# Side-chain changes in a nanobody directed at a DUF4258 protein

The target is a bacterial protein containing a DUF4258 domain. Its modelled binding site combines a helical surface with exposed strands, one of them near the N terminus.

Target sequence: MTNAQPIAHYRISEHARNEMSRRQISESEITSVLAAPEQVEIVREGRAVYQSRFQIGDPPKLYLVRVFVDVDVIPPVVVTVYRTSKVAKYWGKE

Starting nanobody (VHH) sequence: QLQLVESGGGLVQPGGSLRLSCEASGFTSGIQGMGWYRQAPGKQRELVAFITIEGGTRYADSVKGRFTISRDNAKNTVYLQMNSLRPEDTAIYYCATITKLDRGSYTTYFYWGKGTPVTVSS

Predicted structure:
């Protein structure tokens, strides 16, 4: 089980907002990933990736939403976002 | 404020089915997603299933293939169809929302129902 703390209060950088628009990632997806992440990975000191799998459509298609967060500032800042169907490439082993 | 009312819990034998319902009322425009968590005695509350306002779903690995979450967009109601129930599914099931109340800051809140008990026992 992940020990990472959920993030309930945060900011979204202008770059991340632009990425959300271009990649069609909704704020509700960002909010869900940060409030209830499935996995959290530290990518460098002060920066983490929060990620969760989602299914959508008929038939359901699986995708991974990855939310990159600077956690060494208050409030934490979403610096970029990424969505991929290649879940296994990024899914950490437990 | 936002209120959540669960129904549909009860006692069922292993292999049985139950359908839980949760209706949200009050300030519902800020809801980002709705779902179900459960808490067994002596354990922490854990996610069971969740659905975003866009229809994206998540399931705990322990319930995949047996439980199905759905929502009625017109009524702010979420359902959990629980099939092939097992004794380890015994818990209090809580409806939950992830909600934003303030568009100027990115603060989210969990709102919780009172819970509906589910007992799976022979």
């Amino acid at each position: 089980m992940t020990n990472a703390q959920p993030i309930a209060h945060y900011r979204i950088s202008e770059h991340a907002r632009n990425e959300m628009s271009r990649r069609q990632i909704s704020e509700s997806e960002i909010t869900s990933v940060l409030a209830a992440p499935e996995q959290v990975e530290i990518v460098r000191e002060g920066r983490a990736v929060y990620q969760s799998r989602f299914q959508i459509g008929d038939p359901p298609k699986l995708y991974l939403v990855r939310v990159f967060v600077d956690v060494d500032v208050i409030p934490p800042v979403v610096v970029t976002v990424y969505r991929t169907s290649k879940v296994a490439k990024y899914w950490g082993k437990e | 404020q936002l209120q959540l009312v669960e129904s549909g819990g009860g006692l069922v034998q292993p292999g049985g089915s139950l359908r839980l319902s949760c209706e949200a009322s009050g300030f519902t425009s800020g809801i980002q997603g709705m779902g179900w968590y459960r808490q067994a005695p002596g354990k922490q509350r854990e996610l069971v299933a969740f659905i975003t306002i866009e229809g994206g779903t998540r399931y705990a690995d322990s319930v995949k293939g047996r439980f199905t979450i759905s929502r009625d967009n017109a009524k702010n109601t979420v359902y959990l169809q629980m099939n092939s129930l097992r004794p380890e599914d015994t818990a209090i099931y809580y409806c939950a929302t992830i909600t934003k109340l303030d568009r100027g800051s990115y603060t989210t809140y969990f709102y919780w129902g009172k819970g509906t008990p589910v007992t799976v026992s022979s």

All structures and effects described here are computed, and none is confirmed by experiment. Each variant is compared with its parent, the best design up to that point. Target residues are always labelled as such, and all others belong to the binder. Numbering runs sequentially along each chain and follows no antibody scheme.

## Q32N

Q32, in CDR1, rests against target helix residues S28 and T31. Carrying asparagine here, the nanobody is probably a weaker binder than the parent. No reliable pose emerges, but since the amide is retained, the shorter reach is a plausible cause.

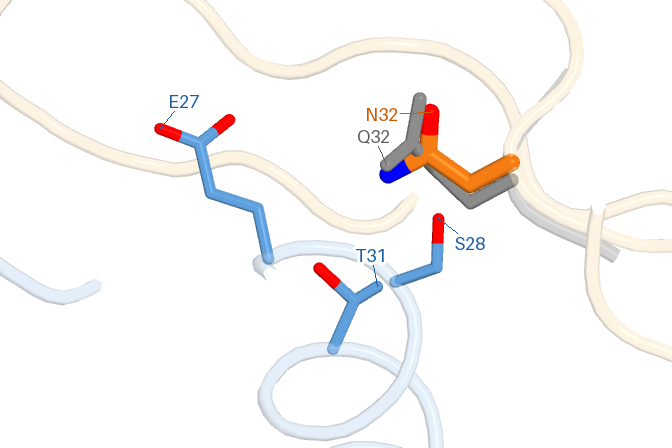
Q32N beside target E27, S28 and T31, with the old side chain in gray, the new one in orange and target residues in blue. Dashes in these pictures mark polar contacts in a single prediction; the discussion ignores those that don't recur across predictions.

## T107I

T107, in CDR3, forms a hydrogen bond with target H9. With isoleucine in its place, binding is likely far looser. The variant's contacts are uncertain. In the parent, both neighbors of T107 pair with the target's backbone, so a larger side chain may disturb a close fit between strands.

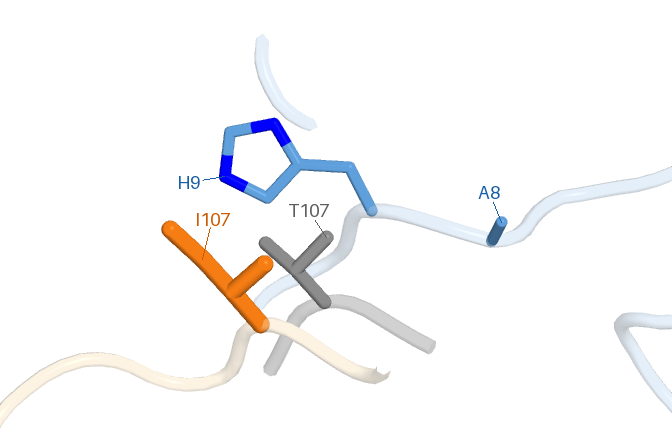
T107I with target A8 and H9.

## F110R

F110, in CDR3, lays its ring against target A35. The predicted effect of arginine here is unfavorable for binding. The complex cannot be modelled with confidence, although a charged group is presumably a poor partner for an alanine methyl.

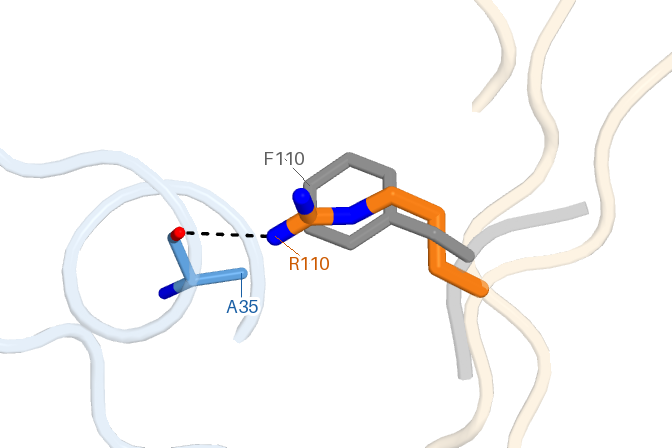
F110R beside target A35.

## T107L

Leucine now replaces T107, the hydrogen-bonding partner of target H9. The variant shows a large loss in predicted affinity. Again there is no dependable pose. Leucine and isoleucine branch differently yet fare alike, which suggests that their shared bulk is the difficulty.

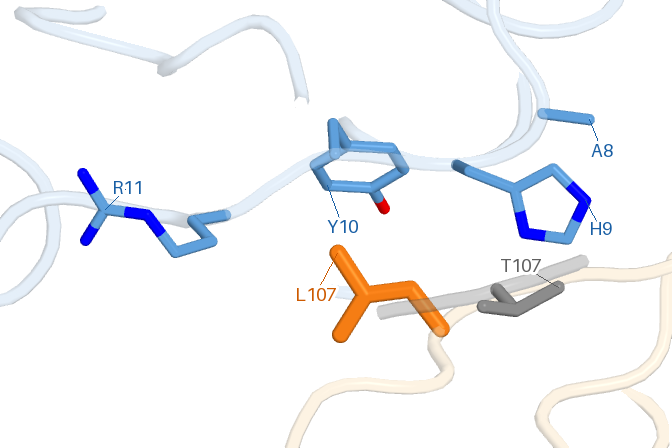
T107L with target A8, H9, Y10 and R11.

## R58T

R58, in CDR2, donates a hydrogen bond to the backbone of target A36 and lies against target A36, S52 and F54. With threonine here, the binder likely ranks far below the parent. Its placement is unresolved, but a short, branched side chain may be unable to reach the target's backbone.

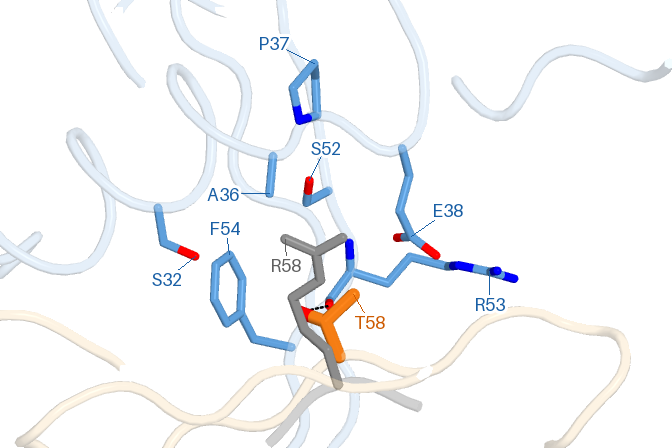
R58T among target A36, E38, S52 and F54.

## K100L

The starting design is still the parent, and its CDR3 residue K100 forms a salt bridge with target E27. After the change to leucine, the predicted affinity is higher.

L100 makes no consistent contact with the target, but nearby I98 gains one with target S32. The benefit may therefore be indirect, with the loop settling differently against the helix. Exposed salt bridges often contribute little, because water already solvates both charges well. K100L is carried forward.

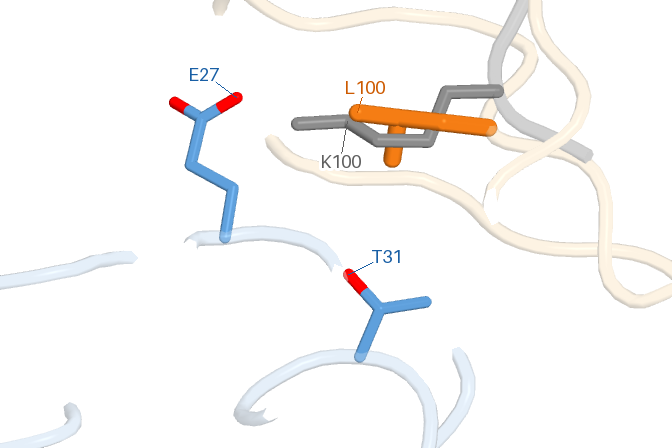
K100L with target E27 and T31.

## I98V

In the new parent, CDR3 residue I98 touches target S32 and A35. Shortened to valine, it probably gives a weaker binder. V98 still meets target A35 but loses target S32, suggesting that reach across this helix matters.

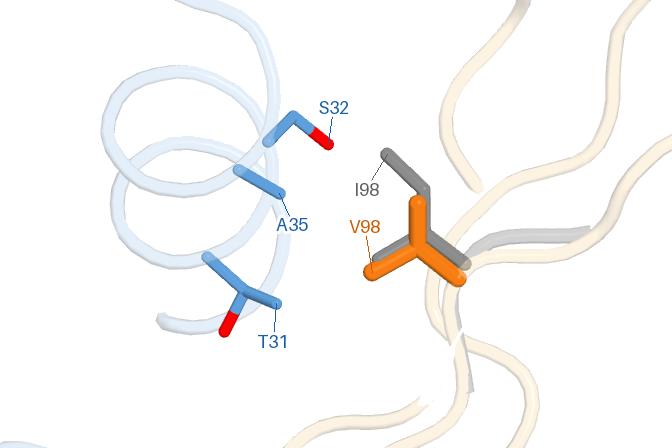
I98V facing target T31, S32 and A35.

## I98L

Leucine keeps the volume of I98 but moves its branch point, presenting a different shape to target S32 and A35. Binding is likely tighter than in the parent. L98 retains both contacts and adds target T31, so branching farther from the backbone appears to cover the helix better. I98L joins K100L in the parent.

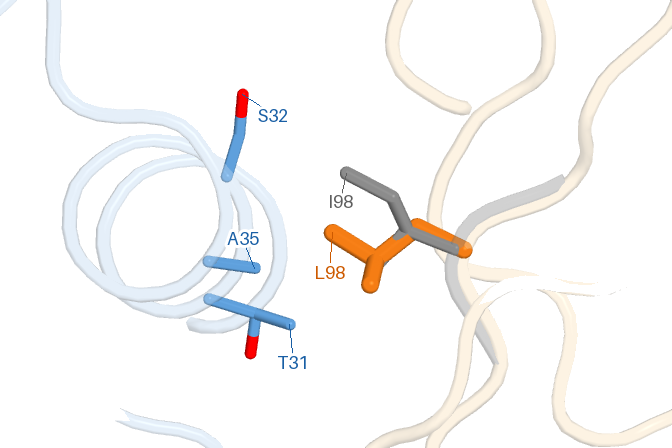
I98L facing target T31, S32 and A35.

## Y106M

Y106, in CDR3, pairs its backbone with that of target Y10. It also lies against target Y10, I12, R17 and E27, forming hydrogen bonds with the last two. The computed effect of methionine is roughly neutral.

M106 keeps the backbone pairing and the packing with target Y10 and I12, while giving up the charged partners. The retained contacts seem to be the more important ones. The parent keeps tyrosine.

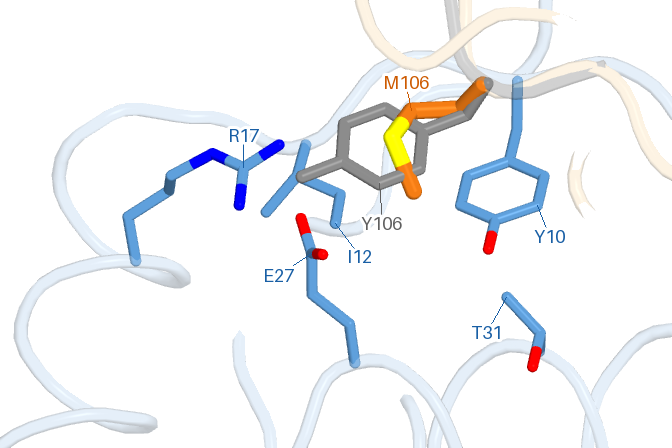
Y106M among target Y10, I12, R17 and E27.

## G56A

G56, in CDR2, only grazes target F54, Q55, I56 and Y63. Alanine here brings a gain in predicted affinity.

The new methyl sits against target F54. Elsewhere, Q32 gains hydrogen bonds to target S28, T52 trades target F54 for target S28, and R58 loses contact with target S52. Alanine may fill a small hydrophobic gap while restricting a flexible backbone. G56A is carried forward with the two leucines.

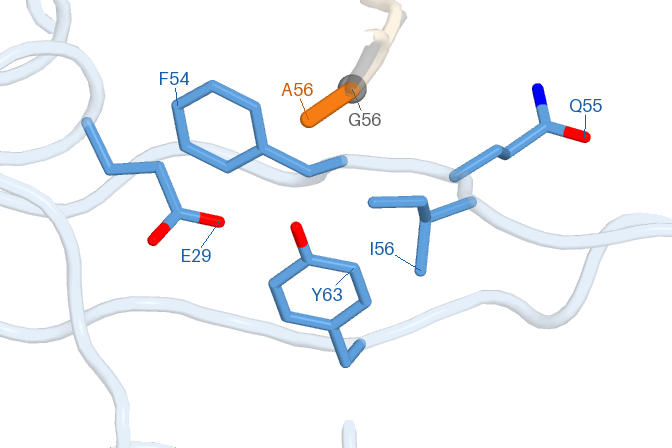
G56A near target F54, Q55, I56 and Y63.

## R58N

R58 now forms hydrogen bonds with target S32, at both side chain and backbone, and with the backbone of target A36. It also rests on target A36 and F54. With asparagine, the binder likely ranks alongside the parent.

N58 bonds instead to target E38 and the backbone of target R53, while A56 gains contact with target I56. These alternative interactions apparently compensate in a way that threonine could not. Arginine stays in the parent.

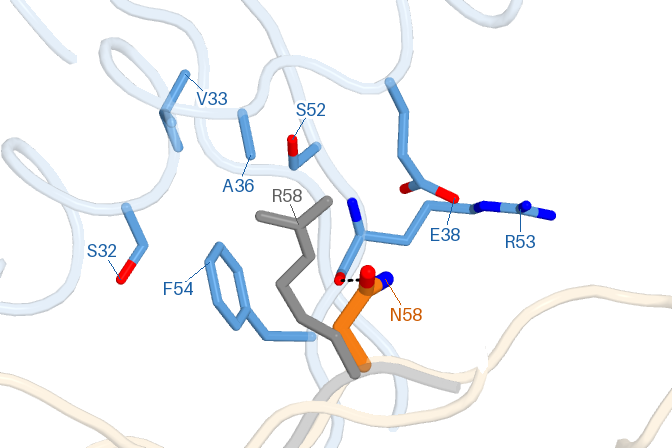
R58N among target S32, A36, E38, R53 and F54.

## Q32L

Q32 touches target S28 and T31 and bonds to that serine through both backbone and side chain. After the change to leucine, the expected affinity is lower. The packing and backbone bond survive, but the side-chain bond is lost. Together with Q32N, this suggests that the position needs both glutamine's length and its polar tip.

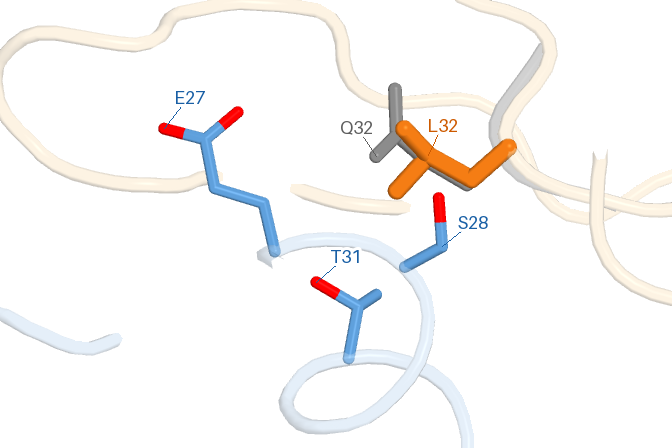
Q32L beside target E27, S28 and T31.

## T107V

Valine mimics the shape of T107 but lacks the hydroxyl that can bond to target H9. The variant probably binds about as well as the parent. V107 rests against target H9 without the hydrogen bond. Although the parent has changed since isoleucine and leucine were tried, the comparison points to size as the main constraint. Threonine is retained.

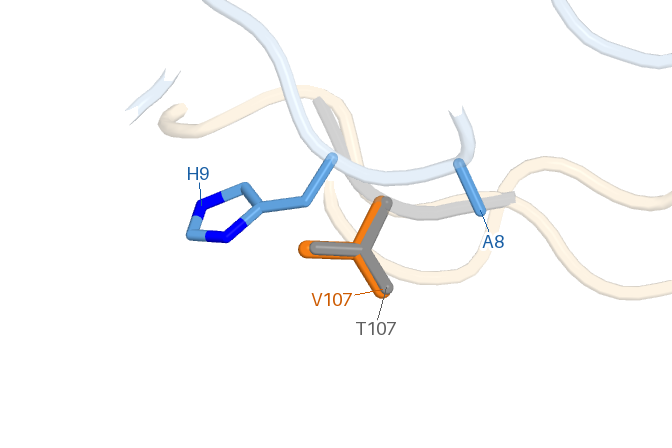
T107V with target A8 and H9.

## T108Y

T108, in CDR3, pairs with the backbone of target A8 and touches target T31. With tyrosine here, binding is likely far looser.

Y108 keeps those contacts, bonds to the backbone of target I7, and lies against target I7, A8 and A35. However, Q32 loses its backbone bond to target S28 and its contact with target T31, and T52 parts from target S28. The large ring may lever the other loops away from the helix, at a cost that outweighs its local gains.

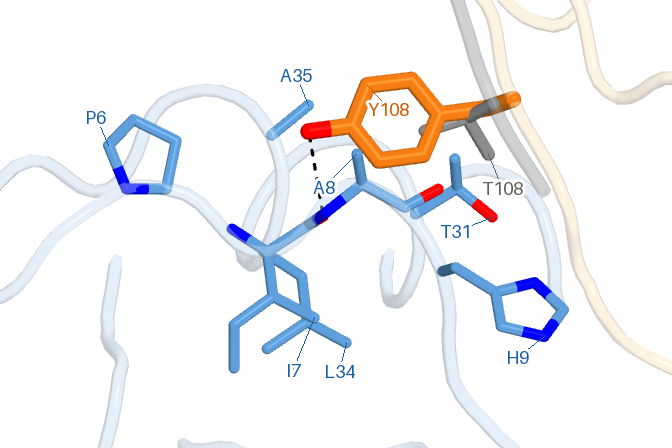
T108Y among target I7, A8, T31 and A35.

## G55A

G55, in CDR2, makes only glancing contact with target Q55 and I56. Adding a methyl is predicted to be about neutral for binding. A55 remains just as peripheral, apparently with no surface to bury, and the change is not kept.

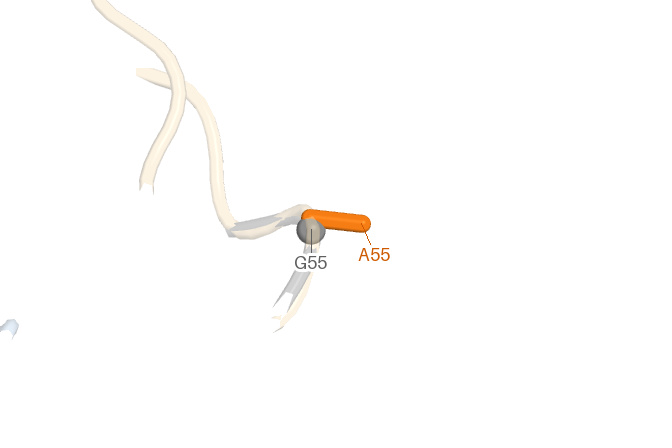
G55A, with no target residue close enough to be drawn.

## A56H

Histidine replaces A56, whose methyl meets target F54. The result is a loss in computed affinity.

H56 touches target F54 and I56 and bonds to target E29, and R58 regains target S52. Meanwhile, target S28 loses its hydrogen bonds with Q32 and its contact with T52. As with T108Y, a larger residue seems to make room for itself at the expense of the helix contacts.

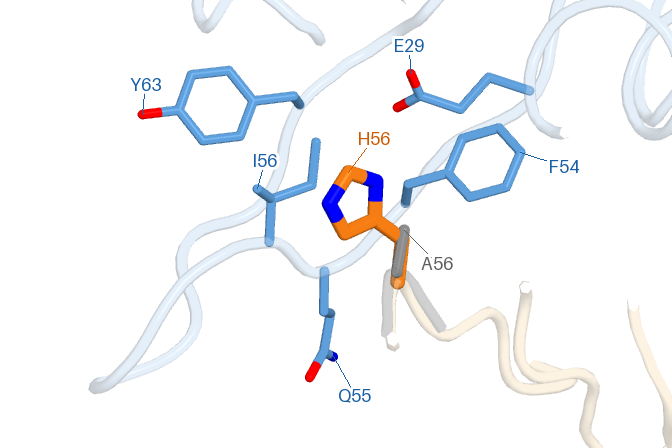
A56H near target E29, F54 and I56.

## T57A

T57, in CDR2, bonds to the backbone of target Q55 through both its own backbone and its hydroxyl. With alanine, the binder likely ranks level with the parent. The backbone pairing persists, Y59 now touches target Q55, and R58 touches target S52. The hydroxyl thus appears dispensable, or its loss is offset. The parent is unchanged.

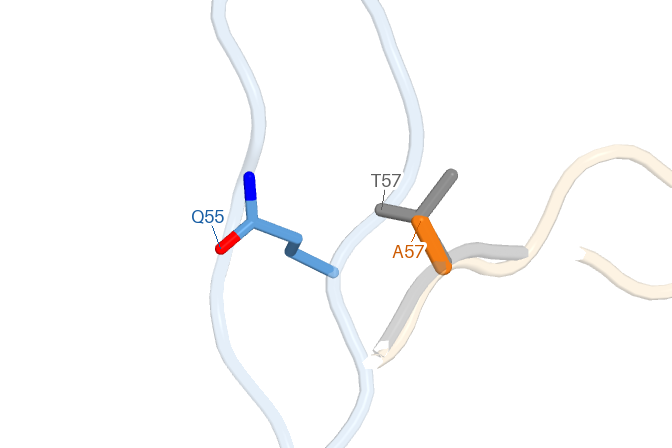
T57A beside target Q55.

## A56W

Tryptophan places a large aromatic group where A56 contacts target F54. After this change, the predicted affinity is much lower. No trustworthy pose is available, but the decline from alanine through histidine to tryptophan suggests a space with room for little more than a methyl.

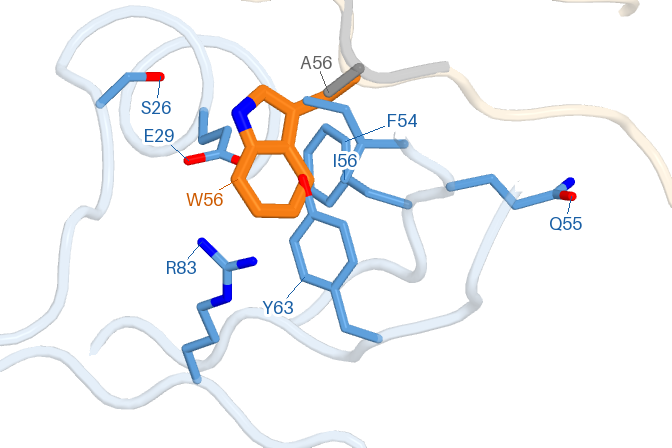
A56W laid onto the parent's pose, near target E29, F54, I56 and Y63.

## R58W

R58 bonds to target S32 and A36 and rests on target A36 and F54. Carrying tryptophan instead, the nanobody is probably a weaker binder.

W58 bonds to target E38 and lies against target E38 and R53, while Q32 loses its hydrogen bonds to target S28. Unlike arginine and asparagine, tryptophan makes no bond to the target's backbone, which may be part of what this position requires.

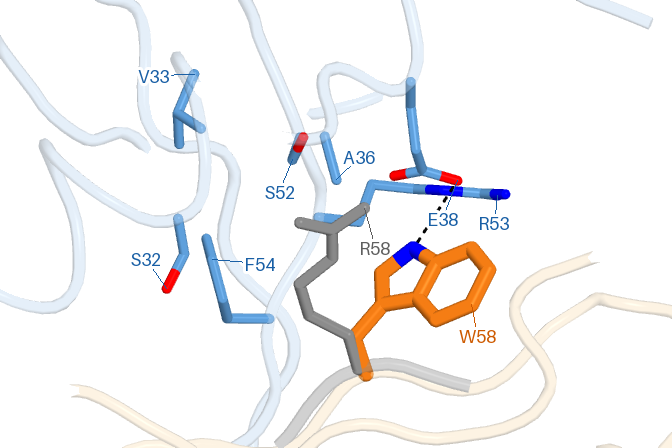
R58W among target S32, A36, E38, R53 and F54.

## G56A+I98L+K100L

The best design of the series carries G56A+I98L+K100L and is predicted to bind far better than the starting nanobody. Its interface is modelled with confidence.

Final sequence: QLQLVESGGGLVQPGGSLRLSCEASGFTSGIQGMGWYRQAPGKQRELVAFITIEGATRYADSVKGRFTISRDNAKNTVYLQMNSLRPEDTAIYYCATLTLLDRGSYTTYFYWGKGTPVTVSS

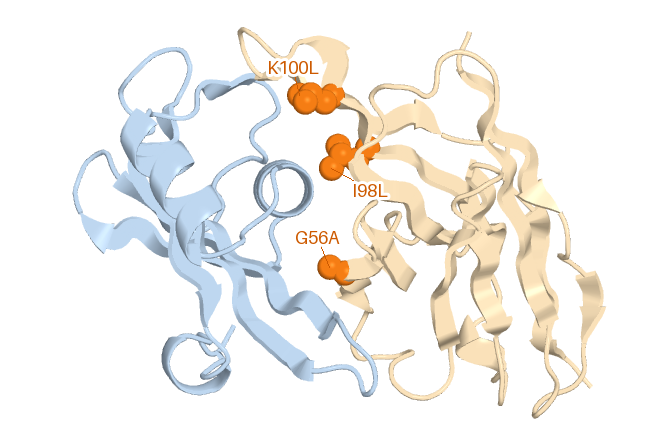
The whole final complex, with the target in pale blue, the binder in pale orange and the side chains that differ from the start as orange spheres.

## What this target wants from a binder

Along the target helix, the predictions favor nonpolar packing at one end and hydrogen bonding at the other. L98 covers target T31, S32 and A35, and F110 also meets that alanine; valine at 98 or arginine at 110 is disfavored. Q32 supplies a long polar side chain to target S28. Leucine is preferred to lysine at 100, despite lacking a steady contact of its own. The final model also places E54 against target S26 and S28, with salt bridges from D61 to target R53 and from R103 to target E27, but no variant tests these.

Along the target strands, the models favor backbone pairing by positions 57, 106 and 108. Side chains have some freedom here, with alanine tolerated at 57 and methionine at 106. Position 107 suits a compact threonine or valine, and 108 suits threonine far better than tyrosine. Near target F54, the preferred residues are alanine at 56 and, at 58, an arginine or asparagine able to bond to the target's backbone.

The predictions argue against threonine at 58 and, most consistently, against added bulk at 56, 58, 107 and 108. Even where a large ring gains local contacts, the binder loses others around target S28, and the expected affinity falls.